Acidic and greasy side chains make awkward neighbours. Covering a hydrophobic patch pays off, but burying a carboxylate beside it is costly unless something replaces the water it loses. A helical surface of our target, a GreA/GreB family elongation factor from a Peptococcaceae bacterium, poses this problem to a 75-residue minibinder. All structures and binding outcomes here are computed, and none has been measured.

Target: MKKLSISIHAFESILESLVKLEEERDLILEYYVDPNDRARISQLIEKYIETIDLFLGIVEREDTWDKKLPLVTLDCEVEVEDILTQVRQKLRLVNATDEIKHGDVSIFSAPGNALLLKKTGSIVELELPAGKKKYRITGINAII

Starting binder: MSREEFEEALRALLERLRRRFGSKRSRIAQLFYRYFSRDEVERLAEEIGLSEDEVLDIIEDAFDAFADRYLDPDD

The two are predicted to dock like this:
Amino acid sequence: MKKLSISIHAFESILESLVKLEEERDLILEYYVDPNDRARISQLIEKYIETIDLFLGIVEREDTWDKKLPLVTLDCEVEVEDILTQVRQKLRLVNATDEIKHGDVSIFSAPGNALLLKKTGSIVELELPAGKKKYRITGINAII
Amino acid sequence: MSREEFEEALRALLERLRRRFGSKRSRIAQLFYRYFSRDEVERLAEEIGLSEDEVLDIIEDAFDAFADRYLDPDD
Repeated sequence: MKKLSISIHAFESILESLVKLEEERDLILEYYVDPNDRARISQLIEKYIETIDLFLGIVEREDTWDKKLPLVTLDCEVEVEDILTQVRQKLRLVNATDEIKHGDVSIFSAPGNALLLKKTGSIVELELPAGKKKYRITGINAII
Repeated sequence: MSREEFEEALRALLERLRRRFGSKRSRIAQLFYRYFSRDEVERLAEEIGLSEDEVLDIIEDAFDAFADRYLDPDD
């Protein structure tokens, strides 16, 4: 059976984002004053790091430079499609320490957590400004 | 693959990481060393005909030499 393969661009983008998250972990946790929230966020970060480390250890690297990703990661762009209206939008997954721009979703928010580590084709329920709706993930790309 | 070819590949990797992600020493170290899992070092040792310790020494020496010339110290 052929192993999962990603481009060198994707590998390095996921890796850099992981390292940045590890560097910023303590700063992120200081943002959460409530101890129960802090414990929950710490656990989310730990699970993400462990999952991504395992993933990067098992994928093969192709000498290509396309941005396509097999799963939703920190610092990626996700295209989602409302399953009823078929309206599409792009979302960027960011961490709490980044300046939030239009179209950004924190990985620690409810919609960010629902998207994180999902694959293309997955259906997720997201609460976005337009309300709580079901979406299909139609594309996942590393941010250049 | 020869030892010389491996050393050239290490330099090429480091230059790509610097070009893409900046020159902060600690950042590039964390990126660079993540390429070399235990399984990868074992495979490289077999391919080159060296011990795993020798491969690790080559990797570390390549980083240190590159960092001294091209990377910035941490803040």

Swaps are always in the binder, and each variant is built on and compared with the best design so far, initially the starting binder.

## Variant 1: position 35

Tyr35, in the binder's second helix, rests against the target's Phe11, Glu12, Leu15 and Arg61 and hydrogen-bonds to Glu12. Is binding preserved, improved or reduced with phenylalanine in place of Tyr35?

Prediction: Preserved. The hydrogen bond goes, but the ring keeps its packing, which seems to matter more. Tyrosine stays.

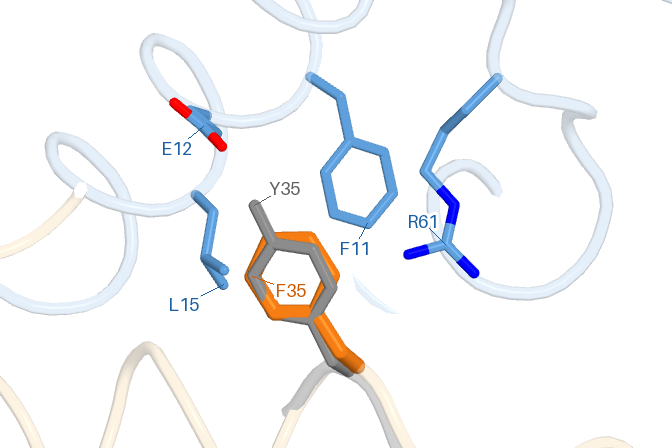
Phenylalanine in place of Tyr35 near the target's Phe11, Glu12, Leu15 and Arg61, with the old side chain gray, the new one orange and target residues blue. Throughout, dashed lines are the polar contacts of just the one model drawn; a bond that most other predictions lack is treated as absent in the text.

## Variant 2: positions 13 and 21

In the binder's first helix, Leu13 grazes the target's Glu12, while Phe21 lies against Glu12 and Glu16. How would glutamate in place of Leu13 and lysine in place of Phe21 change the interaction?

Prediction: They would weaken it greatly, leaving no reliable pose. Charging two hydrophobic positions may disrupt the interface or the binder's own packing. Both are dropped.

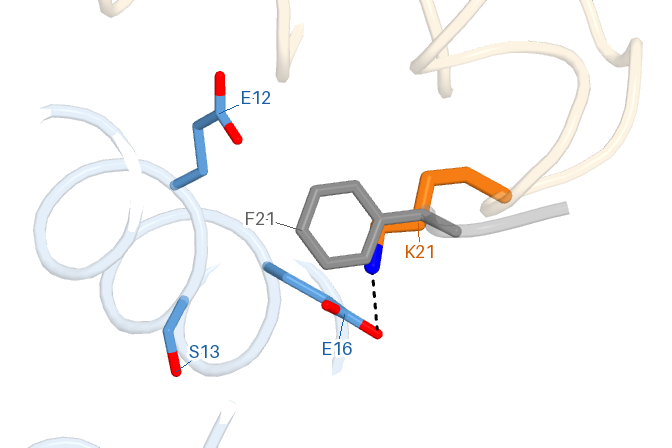
Lysine in place of Phe21, near the target's Glu12, Ser13 and Glu16.

## Variant 3: position 30

The second helix's Gln30 leans on the target's Val19. Would asparagine in place of Gln30 leave the binder binding any differently?

Prediction: No, essentially no differently. The shorter amide still reaches Val19, so length seems unimportant here. Glutamine remains.

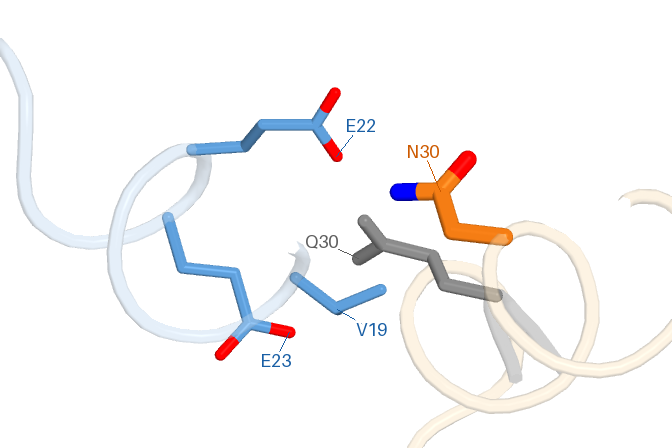
Asparagine in place of Gln30, near the target's Val19, Glu22 and Glu23.

## Variant 4: position 20

From the first helix, Arg20 hydrogen-bonds to the target's His9 and Ser13, packs against His9 and forms a salt bridge with Glu12. Should we expect weaker binding with tyrosine in place of Arg20?

Prediction: Yes, much weaker, and the complex cannot be modelled with confidence. A rigid, neutral ring probably cannot replace a flexible cation among these polar partners. Arginine stays.

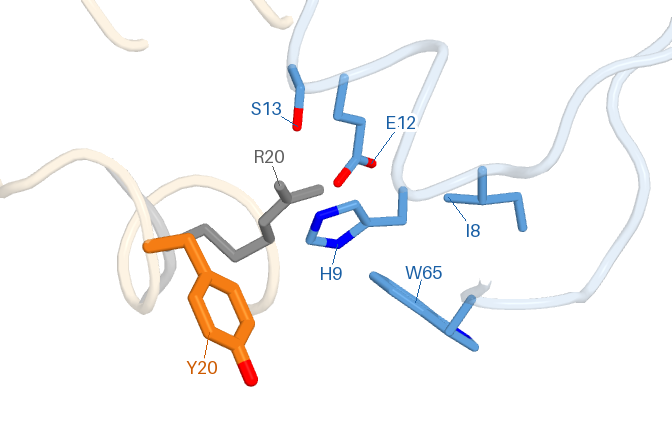
Tyrosine in place of Arg20, laid onto the earlier pose beside the target's Ile8, His9, Glu12, Ser13 and Trp65.

## Variant 5: position 39

Asp39, in the binder's third helix, has no lasting contact with the target. Is complex formation favoured or disfavoured by glutamate in place of Asp39?

Prediction: Neither. Glutamate keeps the charge and also finds no partner, which likely explains the tie. It is not adopted.

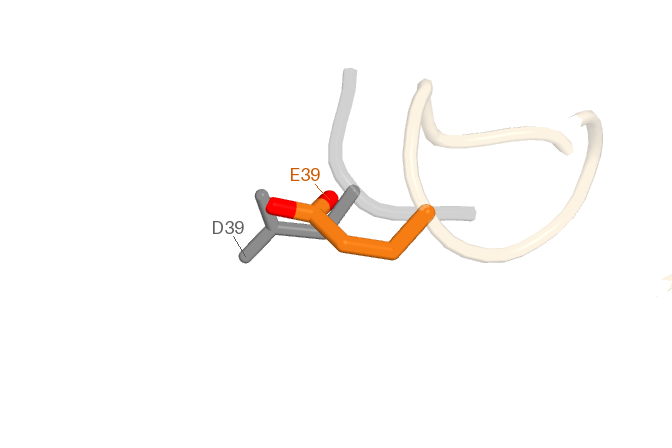
Glutamate in place of Asp39, with no target residue close enough to draw.

## Variant 6: position 31

Leu31, in the second helix, sits against the target's Leu15, Glu16 and Val19. Does methionine in place of Leu31 preserve, improve or reduce binding?

Prediction: It improves it. Methionine touches Leu15 and Glu16, while the binder's Arg27 now covers Val19 and its Arg34 reaches the target's Leu18. Some other contacts lapse, including Arg27's salt bridge to the target's Glu16. An unbranched, flexible side chain may let the helices settle together more comfortably. Met31 is carried forward.

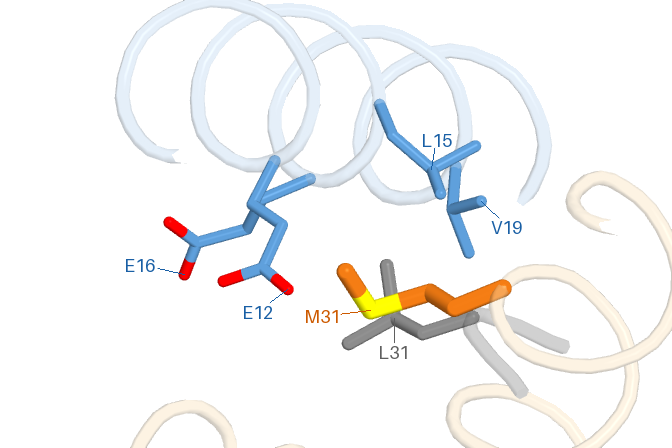
Methionine in place of Leu31, near the target's Glu12, Leu15, Glu16 and Val19.

## Variant 7: positions 16 and 35

The first helix's Arg16 forms a salt bridge with the target's Glu12, which also accepts Tyr35's hydrogen bond. What would methionine in place of Arg16 and phenylalanine in place of Tyr35 do to the interaction?

Prediction: They would weaken it. Met16 merely packs against Glu12, and Phe35 loses touch with it. Phenylalanine alone was tolerated earlier, so the cost may come from losing Arg16 or from stripping the carboxylate of both partners together. Neither swap is kept.

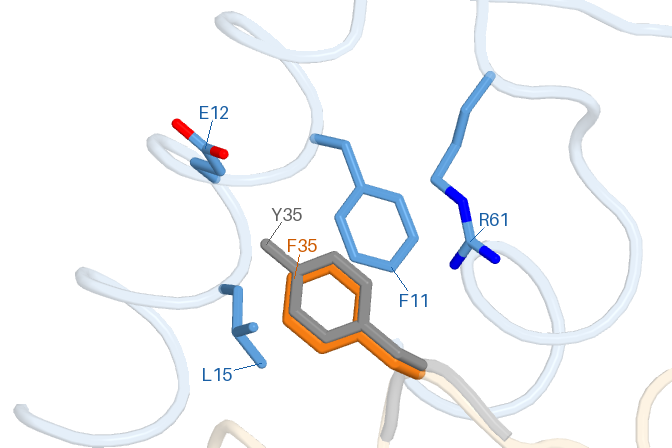
Phenylalanine in place of Tyr35, near the target's Phe11, Glu12, Leu15 and Arg61.

## Variant 8: positions 27 and 39

Arg27, in the second helix, covers the target's Val19 and pairs with Glu23, while Asp39 now brushes the target's Lys3. Would histidine in place of Arg27 and arginine in place of Asp39 make any difference to binding?

Prediction: Yes, it would be stronger. His27 hydrogen-bonds to both Glu16 and Glu23 while still covering Val19, and Arg39 only skims the target's Ile58. A compact ring with two nitrogens plausibly suits a greasy spot between two acids, though this variant cannot separate the swaps. Both are carried forward.

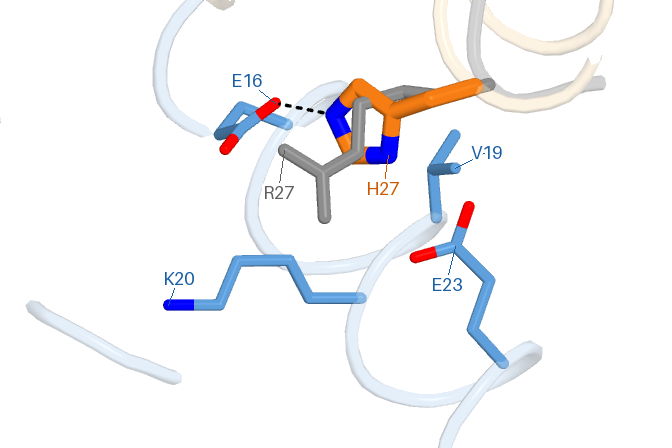
Histidine in place of Arg27, near the target's Glu16, Val19, Lys20 and Glu23.

## Variant 9: positions 27 and 75

His27 links the target's Glu16 and Glu23, whereas Asp75, at the binder's tail, has no steady partner. Would one anticipate poorer binding with arginine in place of His27 and glutamine in place of Asp75?

Prediction: Yes, poorer. Arg27 pairs with Glu23 and touches the target's Val19 and Lys20, but misses Glu16. Gln75 stays unengaged, making position 27 the likelier cause. Both swaps are discarded.

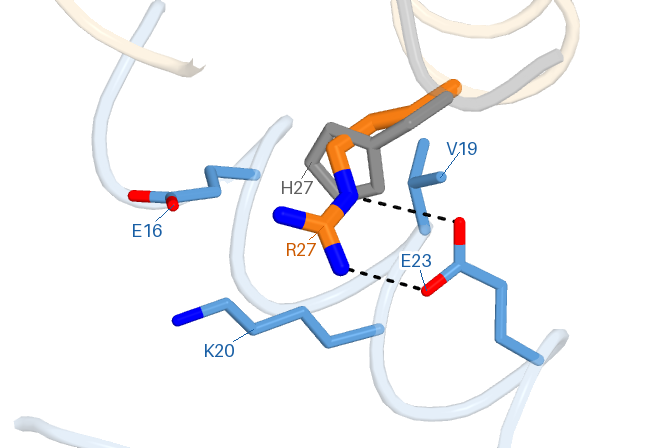
Arginine in place of His27, near the target's Glu16, Val19, Lys20 and Glu23.

## Variant 10: positions 8 and 27

Glu8, in the first helix, makes no regular target contact, while His27 holds its two target glutamates. Do arginine in place of Glu8 and arginine in place of His27 favour or disfavour the complex?

Prediction: They disfavour it. Arg8 finds no partner, and Arg27 again reaches the target's Val19 and Glu23 without Glu16. Extra positive charge apparently cannot make up for well-placed hydrogen bonds. Neither is retained.

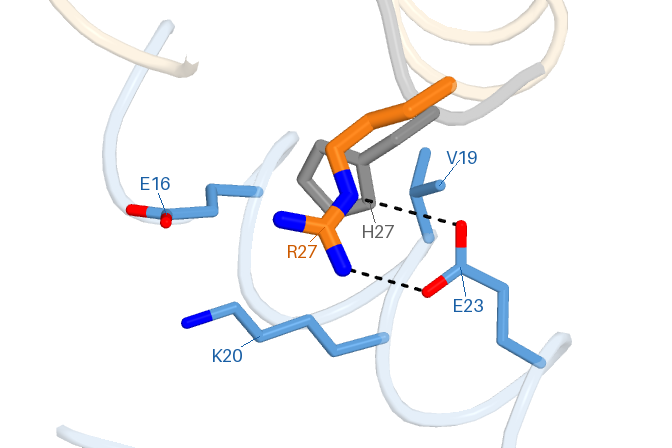
Arginine in place of His27, beside the target's Glu16, Val19, Lys20 and Glu23.

## Variant 11: positions 17 and 24

The first helix's Leu17 now only grazes the target's Glu12, and Lys24, in the following loop, brushes Glu23. Is binding preserved, improved or reduced by valine in place of Leu17 and arginine in place of Lys24?

Prediction: Preserved. Val17 withdraws from the target, while Arg24 forms a salt bridge with Glu23. The effects may cancel, or both may be small. The best design so far stands.

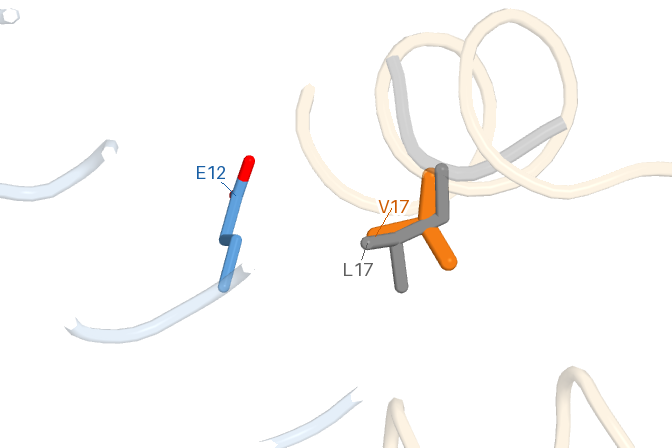
Valine in place of Leu17, near the target's Glu12.

## Variant 12: positions 27 and 48

His27 spans the target's Glu16, Val19 and Glu23, while the third helix's Ile48 has no stable contact. How would arginine in place of His27 and leucine in place of Ile48 affect binding?

Prediction: They would weaken it. Arg27 keeps only a salt bridge to Glu23, and Leu48 remains out of contact. Three reversions with different companion swaps now point to histidine as the better fit, so the design is unchanged.

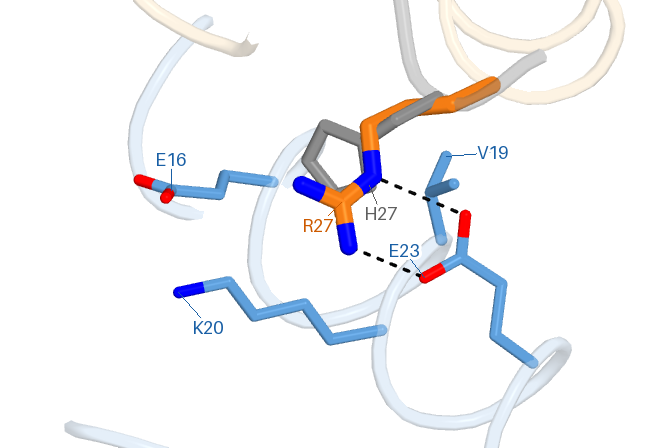
Arginine in place of His27, shown with the target's Glu16, Val19, Lys20 and Glu23.

## Variant 13: positions 13 and 24

Leu13 and Lys24 make only glancing contact with the target's Glu12 and Glu23, respectively. Would the binder bind any differently with valine in place of Leu13 and arginine in place of Lys24?

Prediction: Yes, more strongly. Val13 has no steady target contact, and Arg24 pairs with Glu23. The binder's Arg20 gains hydrogen bonds to the target's Ser13 and His9 backbone, and its Gln30 gains one to Glu23. Arg24 brought no net gain alongside Val17, so Val13 may help indirectly, but neither swap is isolated. Both are carried forward.

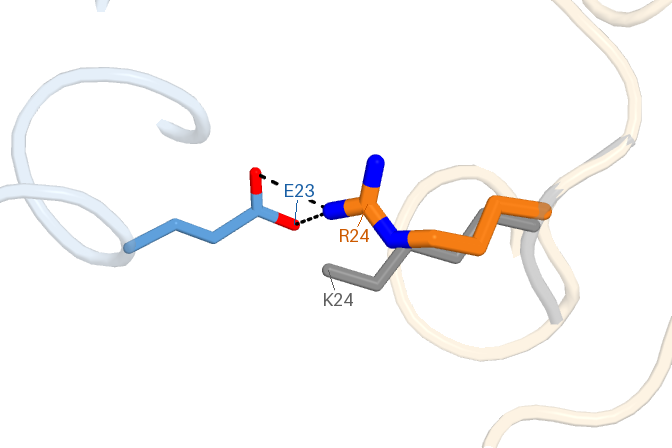
Arginine in place of Lys24, near the target's Glu23.

## Variant 14: positions 34 and 39

Arg34, in the second helix, lies across the target's Leu15 and Leu18 and forms salt bridges with Glu22 and Asp53. Arg39 has no settled contact. Should we expect weaker binding with lysine in place of Arg34 and valine in place of Arg39?

Prediction: Yes, far weaker. Lys34 loses those partners and only skims the target's Phe11 and Leu56, while Val39 stays unengaged. The binder's His27 also loses its hydrogen bond to the target's Glu16. Lysine's smaller head probably cannot span two acids as arginine's does. Both swaps are dropped.

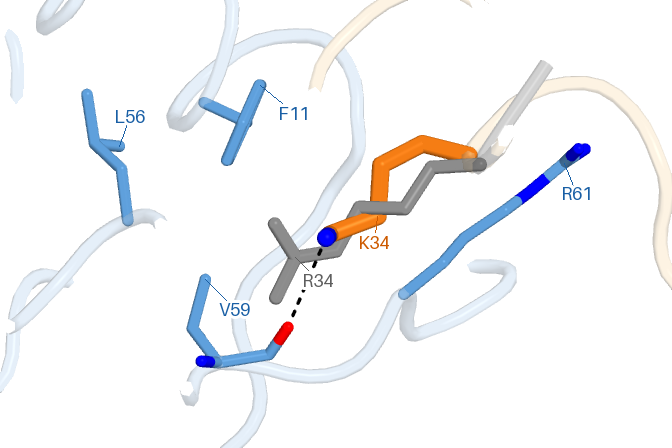
Lysine in place of Arg34, with the old binder laid onto the new pose near the target's Phe11, Leu56, Val59 and Arg61.

## Variant 15: position 39

Arg39 has no regular partner on the target. Is complex formation favoured or disfavoured by isoleucine in place of Arg39?

Prediction: Neither. Isoleucine has no partner either. This tolerance for a valine-like residue suggests that position 34 caused the previous loss. Arg39 stays.

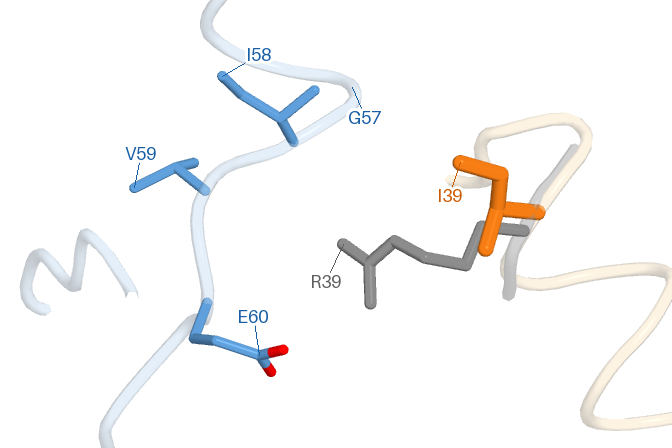
Isoleucine in place of Arg39, near the target's Gly57, Ile58, Val59 and Glu60.

## Variant 16: positions 20 and 30

Arg20 engages the target's His9, Glu12 and Ser13, while Gln30 touches Val19 and hydrogen-bonds to Glu23. Do lysine in place of Arg20 and arginine in place of Gln30 preserve, improve or reduce binding?

Prediction: They preserve it. Lys20 loses Ser13 but keeps a hydrogen bond to His9 and the salt bridge to Glu12. Arg30 still touches Val19 and pairs with Glu23, perhaps offsetting that loss. Neither is adopted.

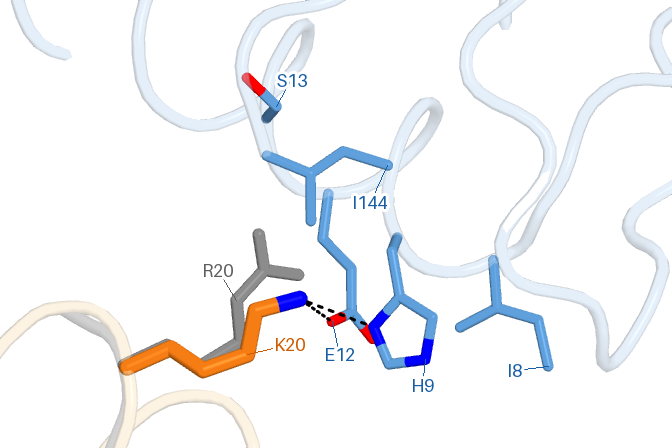
Lysine in place of Arg20, near the target's Ile8, His9, Glu12, Ser13 and Ile144.

## What this target wants

The best design overall is variant 13, which carries Val13, Arg24, His27, Met31 and Arg39. Its modelled interface is confident, and it is predicted to bind far better than the starting binder.

Final binder: MSREEFEEALRAVLERLRRRFGSRRSHIAQMFYRYFSRREVERLAEEIGLSEDEVLDIIEDAFDAFADRYLDPDD

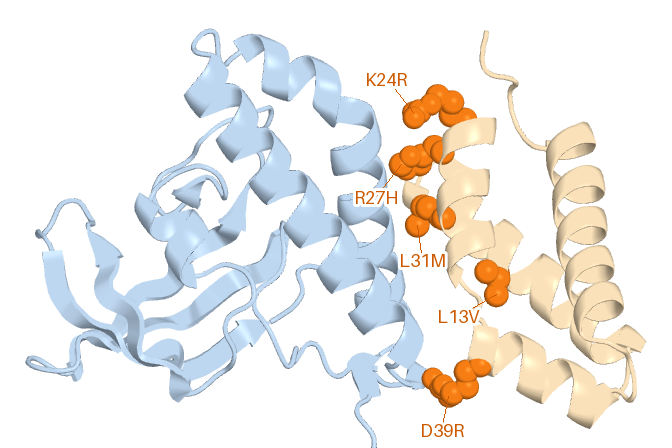
The final complex, with the target pale blue, the binder pale orange and side chains that differ from the start as orange spheres.

The predictions favour covering the target's Phe11, Leu15, Leu18 and Val19 while giving the surrounding acids well-placed partners. On the binder, that means flexible methionine at 31, an aromatic ring at 35, histidine at 27 between the target's Glu16 and Glu23, and arginine at 34 reaching Glu22 and Asp53. Cations at binder positions 16 and 20 suit the target's Glu12, and Arg24 can pair with Glu23. Positions 30 and 39 tolerate several side chains.

They argue against tyrosine at 20, arginine at 27, probably lysine at 34, charging positions 13 and 21 together, and removing the polar groups at 16 and 35 together. On this acidic surface, a side chain's shape and reach appear to count as much as its charge.